# A nanobody against the proline loop of a DUF5655 protein

A proline, flanked in its loop by another proline and a glutamate, lay at the centre of the site on the target, a DUF5655 domain-containing protein from the Bacteroidota/Chlorobiota group. All structures and binding effects here were computed rather than measured, and may be mistaken.

Target sequence: MKDKLTESFLLSIEEIEPILLKEHFKKYSFVKKGYAYFIQYRRKDCEVEFIFGPPEFQIEFIVFTTKGKFSFKDLLKEPDIANWVKKNKYNQADRRDIRNEIVWFVELLKISLPIIE

Starting nanobody sequence: QVQLQESGGGVVGPGGSLRLACAFSGRTFSTFSFAWFRQTPGEERDFVAAISSDGSYISYGDFVEGRFTITRDNAKNTVNLQMNFLKPEDTADYYCAARDTSDSAYQLKYWGQGTQVTVSS

Here is the predicted structure of the unmutated complex.
């Protein structure tokens, strides 16, 4: 199956893997199921998961630590994270820039980890 | 128990049009996002079109090339695929699929039985 959004996501996630590795996250799982991709990266006692596929074609971002599971909504409950998100919004009018969206989520991960780990 | 039922398939000549419908029942329609897929024998299902639960986001597979339009009708609990300028390559079984966006985890779980579209010269 080929569509431009999925192709862009797969290329973009591959491009950002060195950034995750610098933060000690190694690819743990790469699974296609239900026409969506589930990509997991792990470091000691922490996992981040990216989910992308139809029908929404939006990145779902989930962090697991020993304290629990943190979706994007859960992260926004932390005041310092919510403030960062307010000041650092990505351009939602250009949803076809999936690479920048992934990079943005990686930056969100980096500022979140000291708080949720 | 969610049910999806496709209709509107048939046989048309090249350049013709068909309108597929996906009737939804069993749960609250407005929390569901929908997609159309197609499949030819011996191949994986191919993405055709998708529409978000509020209708604000729509996407098409590359092969659609502006020829198909997905819509949803919340009053009738249906999702439609208008198919114009049909080509022999569009011959396939067309499936409606759905996800309940109120669920916390991704699951493209619900599928119809399919409706056949045949484009023959």
């Amino acid at each position: 199956m080929k569509d431009k959004l999925t192709e862009s996501f797969l290329l973009s996630i591959e491009e950002i893997e060195p950034i995750l590795l610098k933060e000690h996250f190694k690819k743990y799982s790469f699974v296609k199921k239900g026409y969506a991709y589930f990509i997991q990266y792990r470091r000691k006692d922490c996992e981040v998961e990216f989910i992308f596929g139809p029908p929404e074609f939006q990145i779902e971002f989930i962090v697991f630590t020993t304290k629990g599971k943190f979706s994007f909504k859960d992260l926004l409950k932390e005041p310092d994270i919510a403030n960062w998100v307010k000041k650092n919004k990505y351009n939602q009018a250009d949803r076809r820039d999936i690479r920048n969206e992934i990079v943005w989520f990686v930056e969100l991960l980096k500022i979140s980890l000291p708080i949720i780990e | 128990q969610v049910q999806l039922q496709e209709s509107g398939g048939g046989v048309v000549g090249p350049g013709g049009s068909l309108r597929l419908a996906c009737a939804f029942s069993g749960r609250t329609f407005s929390t569901f996002s929908f997609a159309w897929f197609r499949q030819t024998p011996g191949e994986e299902r191919d993405f055709v079109a998708a529409i978000s639960s509020d209708g604000s986001y729509i996407s098409y597979g590359d092969f659609v090339e502006g020829r198909f339009t997905i819509t949803r009708d919340n009053a009738k609990n249906t999702v439609n695929l208008q198919m114009n300028f049909l080509k022999p390559e569009d011959t396939a079984d067309y499936y409606c699929a759905a996800r309940d966006t109120s669920d916390s985890a991704y699951q493209l779980k619900y599928w119809g039985q399919g409706t056949q579209v045949t484009v023959s010269s």

Numbering is sequential along each chain, with no antibody scheme. The central proline, target P55, was initially surrounded by binder S33, A35, A50, R99 and L108. Binder R99 formed salt bridges with target E56 and E60, while the nanobody's framework leaned against target Y35. Each mutant was made from the best design so far, the incumbent, and compared with it.

## CDR1 and CDR2 around the proline

S52N, in CDR2, left the ranking about where it was. Neither serine nor asparagine made a lasting contact with the target, and the loss of binder Y106's contacts with target P54 had little apparent cost. The starting design remained the incumbent.

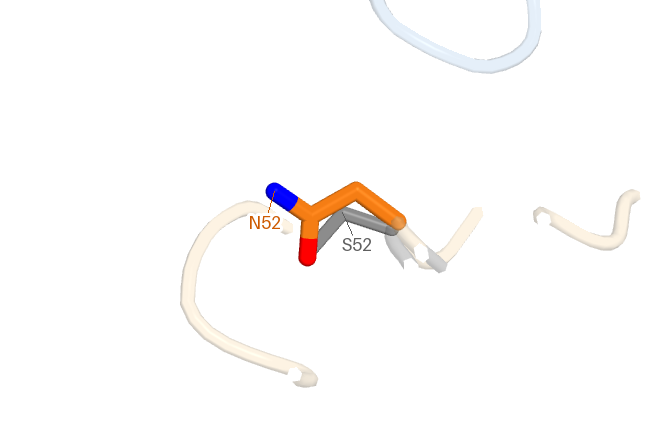
S52N, with the old side chain gray and the new one orange; target residues, blue in close-ups, are too distant to be drawn here. In every panel, a dashed line is a polar contact in that particular model; the text goes by what most predictions agree on, which may be fewer bonds.

S33G, in CDR1, ranked higher and became the incumbent. Serine had rested against target P55 and hydrogen-bonded to E56, whereas glycine only grazed P55. Binder Y57 and Y106 gained contacts with target R95 and I62, respectively, and binder R99 lost its salt bridge to target E60. Room beside the proline may have been worth more than the polar bonds given up.

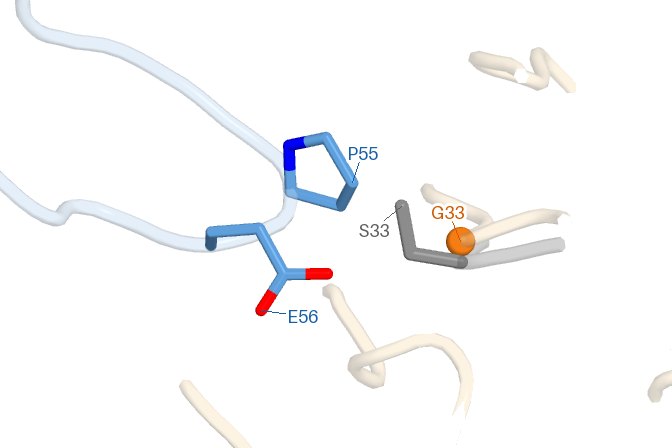
S33G beside target P55 and E56.

With G33L, predicted affinity fell sharply. Glycine's light touch on target P55 gave way to a complex that could not be modelled reliably. No new contacts could be read, but a branched side chain plausibly crowded the proline.

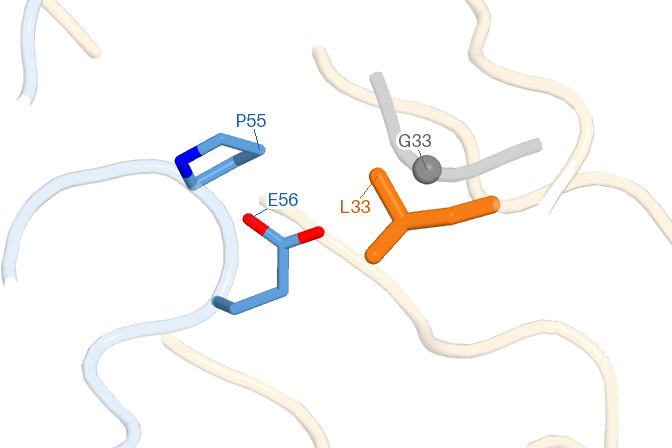
G33L with target P55 and E56.

## Side chains flanking the target loop

R99I, in CDR3, weakened the modelled interaction. Isoleucine met target P55 just as arginine had, but binder Y57 traded target E56, F57 and R95 for R96, and binder S52 and D62 picked up contacts. The cost may have come from that rearrangement, or from removing a positive charge near the target's glutamates.

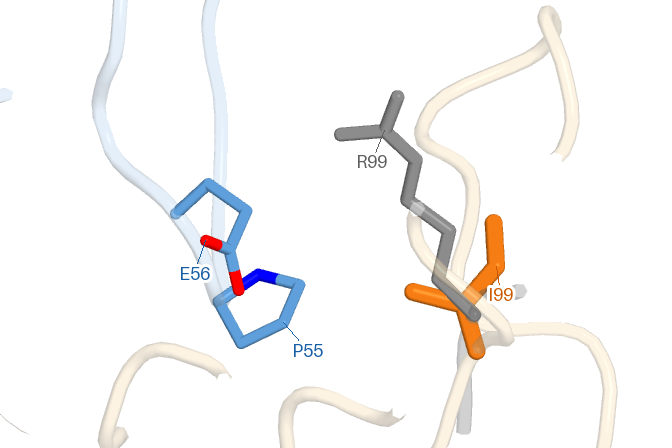
R99I near target P55 and E56.

The CDR2 mutant Y57D ranked lower. Tyrosine had lain against target L5, E56, F57 and R95, while aspartate offered only a hydrogen bond to Q58. A short, charged side chain was probably a poor match for the nonpolar surface of target L5 and F57.

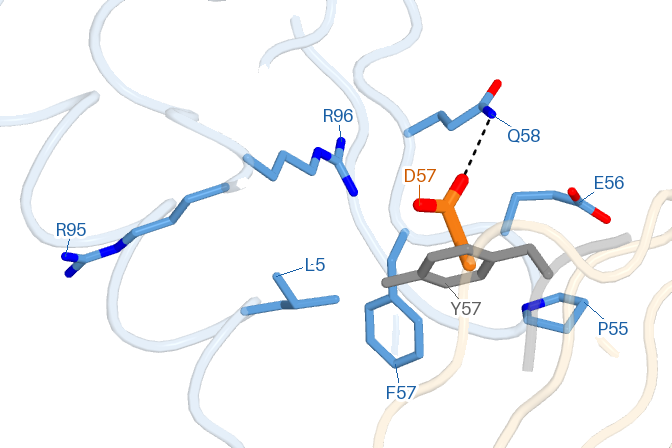
Y57D among target residues including L5, E56, F57, Q58 and R95.

F34P, in CDR1, made the modelled interaction much weaker. Phenylalanine had only brushed target P55, yet the mutant could not be placed with confidence. Proline restricts the backbone and removes its amide hydrogen, so the edit may have disturbed the nanobody's own structure next to binder G33.

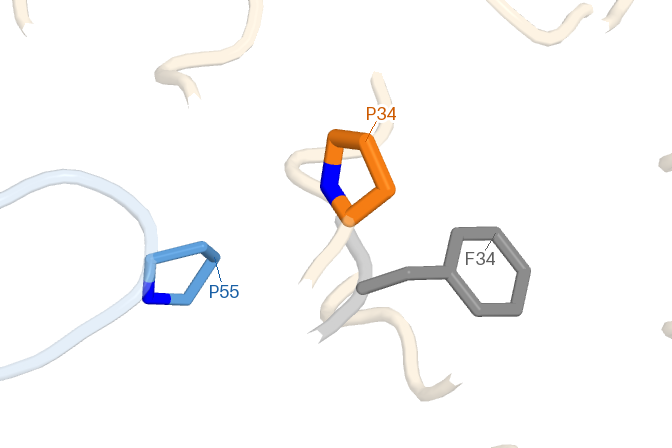
F34P next to target P55.

Predicted affinity fell with L108M, in CDR3. Leucine had contacted target P54, and methionine reached both P54 and P55, so the contacts did not explain the decline. Branched leucine may have suited the rigid proline rings better than a more flexible chain.

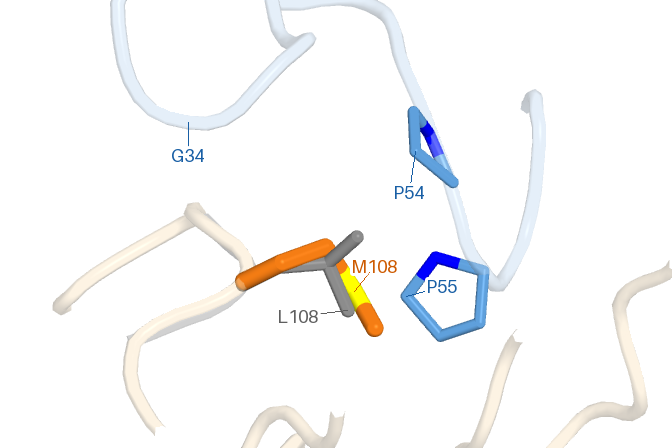
L108M with target G34, P54 and P55.

## The CDRs around target P55 and E56

T101A, in CDR3, raised predicted affinity and was carried forward, making S33G+T101A the incumbent. Alanine touched target E56, as threonine had, and the gains appeared in CDR2. Binder S52 settled against target E56 and formed a backbone-to-backbone hydrogen bond with P55, while binder S53 gained a hydrogen bond to target E56. Binder Y57 and D62 lost some contacts. The smaller side chain perhaps let the glutamate sit closer to the serines.

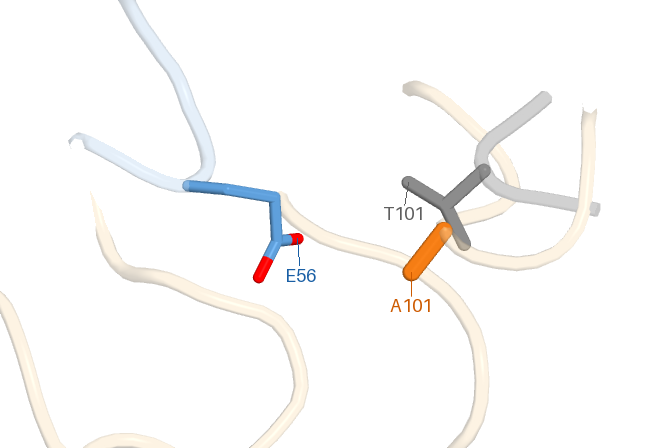
T101A beside target E56.

G33K ranked far lower. Glycine had skimmed target P55 and E56, and with lysine there was no dependable model of the complex. Any attraction to the glutamate was apparently outweighed by the difficulty of housing a long side chain.

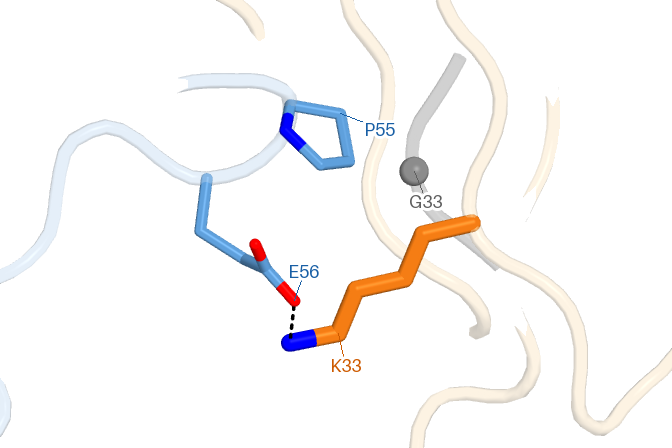
G33K near target P55 and E56.

S52N, made this time on S33G+T101A, caused a large fall in predicted affinity. Asparagine still touched target E56 but lacked serine's backbone bond to P55. Binder S53 also lost its hydrogen bonds to target E56, which formed a salt bridge with binder R99. An edit that had been neutral at the start was now costly, probably because this stretch of CDR2 had become part of the interface.

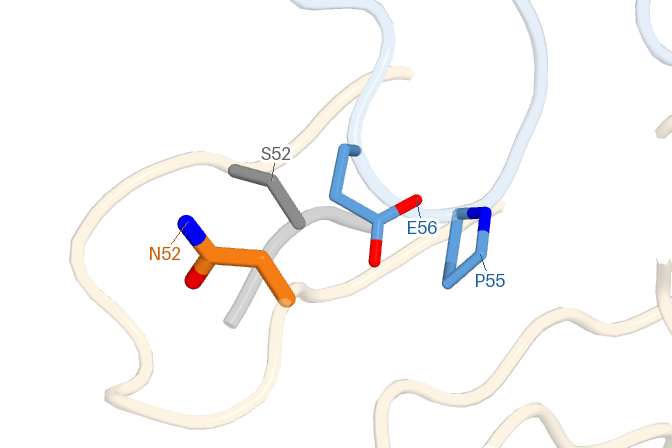
S52N with target P55 and E56.

The modelled interaction became much weaker with L108K. Leucine had rested on target P55 in the incumbent, whereas lysine found no stable partner and the nanobody shifted on the target. Binder Y106 reached target E49, but binder S52, S59 and D62 lost contacts with target P55, L5 and K2, respectively. A charged group seemed unable to replace nonpolar cover for the proline.

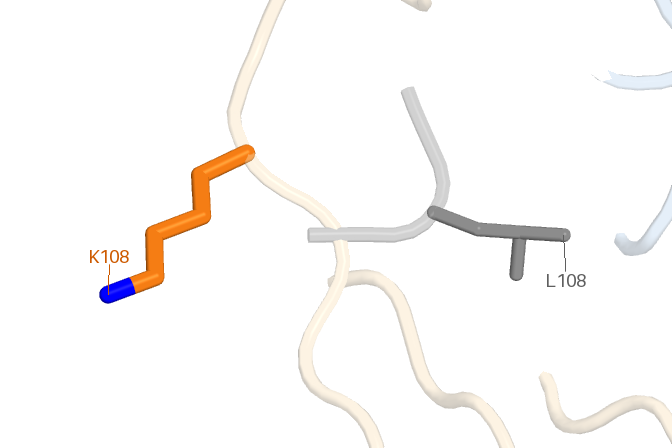
L108K, with the old binder laid onto the new pose and no target residue close enough to be drawn.

## CDR2 along target E56 and F57

S53Y ranked far below the incumbent. Serine had hydrogen-bonded to target E56 through both its backbone and its side chain, while tyrosine made no persistent contact. New contacts from binder Y57 and R99 did not compensate. Tyrosine also carries a hydroxyl, but its ring presumably held that group too far out to serve the same role.

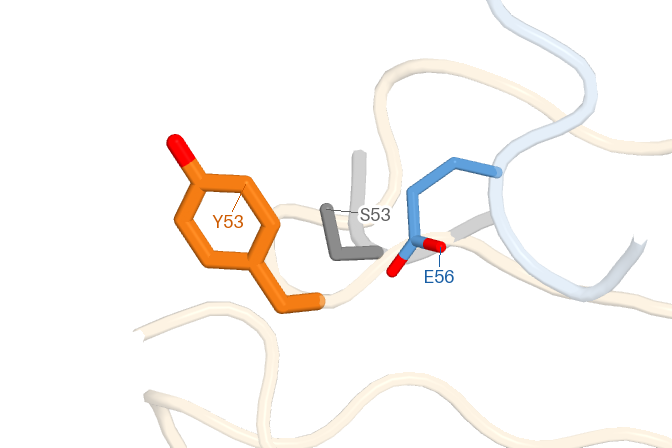
S53Y beside target E56.

Y57W lowered predicted affinity greatly. Tyrosine had been touching target F57, Q58 and R96, and tryptophan kept F57 while exchanging the others for L5 and R95. Binder S59 lost its own contact with target L5, and binder S52 lost its backbone bond to target P55. The larger ring may have displaced its CDR2 neighbours.

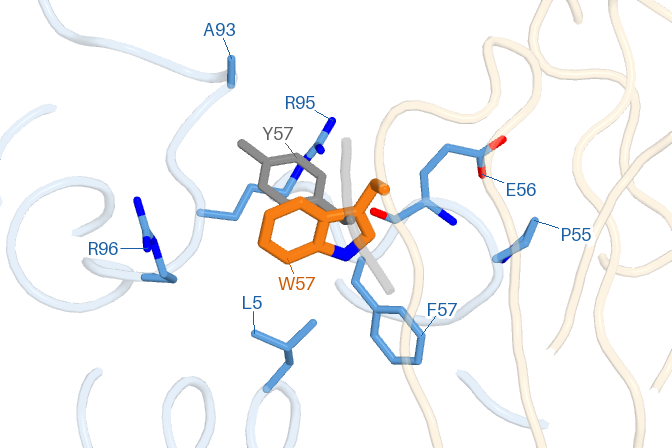
Y57W among target residues including L5, F57, R95 and R96.

Y57I strengthened the modelled interaction, and S33G+Y57I+T101A became the incumbent. Isoleucine kept the contact with target F57 and let go of Q58 and R96. Taken with the aspartate and tryptophan mutants, this suggested that a compact hydrophobic group suited the phenyl ring best. The backbone bond between binder S52 and target P55 disappeared here too, so its loss alone was unlikely to explain the earlier declines.

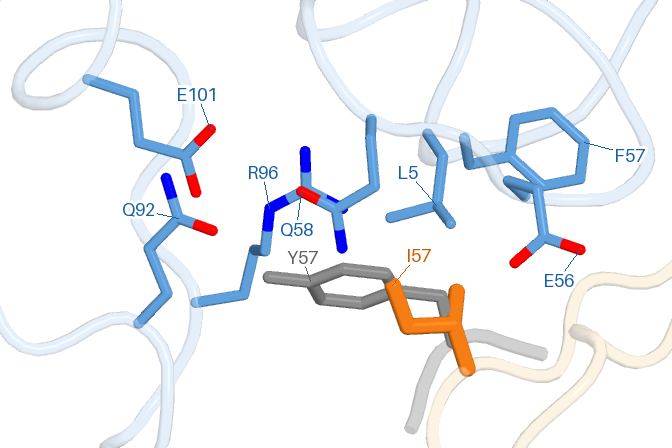
Y57I among target residues including L5, F57, Q58 and R96.

## Close quarters at target P55

With G33D, the ranking dropped steeply. Glycine had lightly touched target P55 and E56, and the aspartate mutant gave no trustworthy binding arrangement. Repulsion from the glutamate could have contributed, but leucine and lysine had fared similarly, which pointed to size as the shared problem.

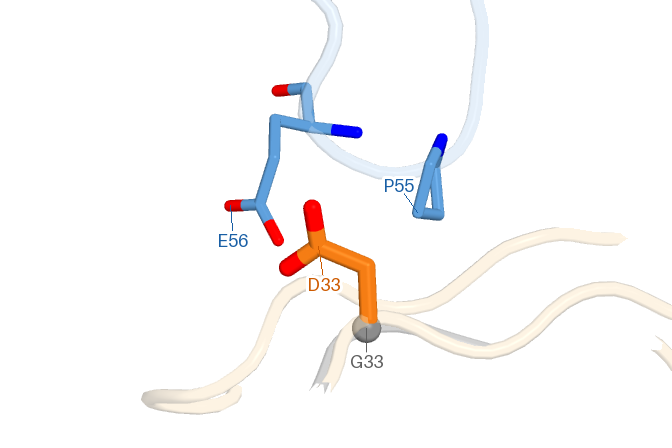
G33D, laid onto the earlier design's pose, with target P55 and E56.

I51M, in CDR2, left predicted affinity essentially unchanged and was not kept. Both side chains made only glancing contact with target P55. The backbone bond from binder S52 to that proline returned without evident benefit, another sign that it was not decisive.

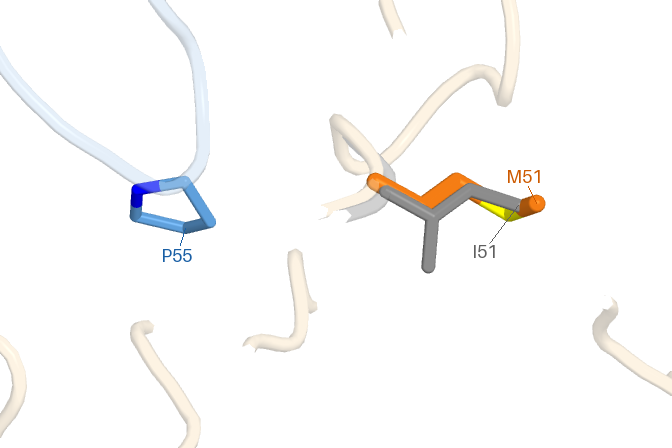
I51M near target P55.

G33A weakened the modelled interaction greatly. Alanine pressed against target P55 where glycine had merely grazed it, and the nanobody shifted. Binder F37 and D62 gained contacts, but binder S52 and S53 lost their hold on target E56. Even a methyl group seemed enough to keep the target loop from seating against CDR2.

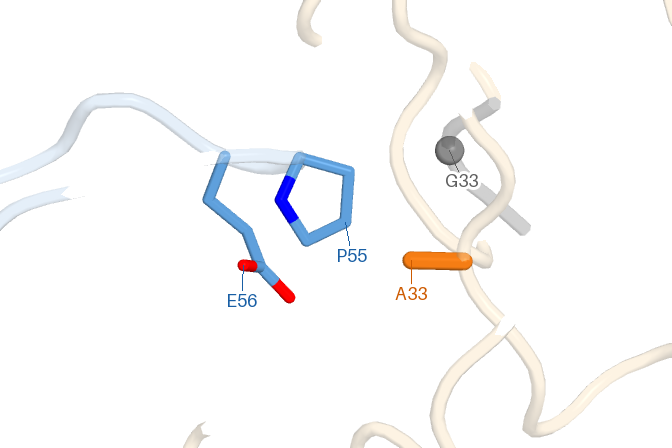
G33A beside target P55 and E56.

## The whole interface

The best design overall was S33G+Y57I+T101A. It ranked far higher than the start, and its interface was predicted with confidence.

Final nanobody sequence: QVQLQESGGGVVGPGGSLRLACAFSGRTFSTFGFAWFRQTPGEERDFVAAISSDGSIISYGDFVEGRFTITRDNAKNTVNLQMNFLKPEDTADYYCAARDASDSAYQLKYWGQGTQVTVSS

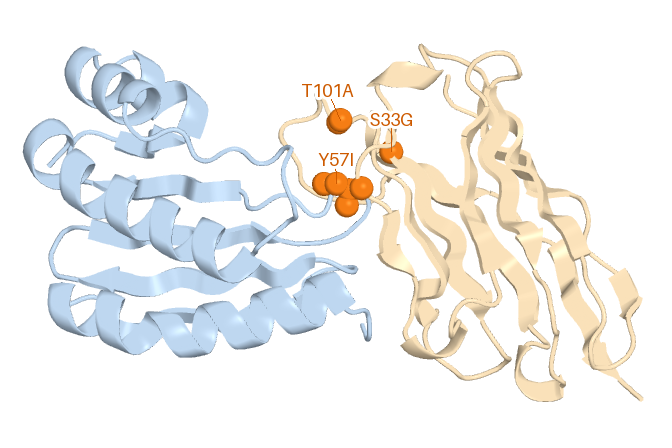
The final complex, with the target pale blue, the binder pale orange and the side chains that differ from the start as orange spheres.

The predictions favored a binder that left room for target P55 and lined that space with A50, R99 and L108. Binder position 33 needed glycine: serine ranked lower, and alanine, leucine, lysine and aspartate far lower. Arginine was preferred to isoleucine at binder position 99, and leucine to methionine or, especially, lysine at 108.

Target E56 was best served by small binder residues, with S52 and A101 alongside it and S53 supplying hydrogen bonds. Every mutant seen to lose those bonds ranked far lower, even when a salt bridge to the glutamate appeared instead. Against target F57, the predictions favored a medium-sized hydrophobic side chain, isoleucine, at binder position 57.

The remaining contacts came from binder positions that were never edited, so their preferences went untested. Binder Y106 lay against target A36, I51, G53 and E60 and hydrogen-bonded to the loop's backbone. Binder F37 and W111 met target Y35, while binder F47, S59 and D62 held the target's N-terminal stretch.

In the binder, the predictions argued against any side chain at 33, proline at 34, larger replacements for the serines at 52 and 53 once they engaged the target, an acidic or very bulky residue at 57, and a positive charge at 108.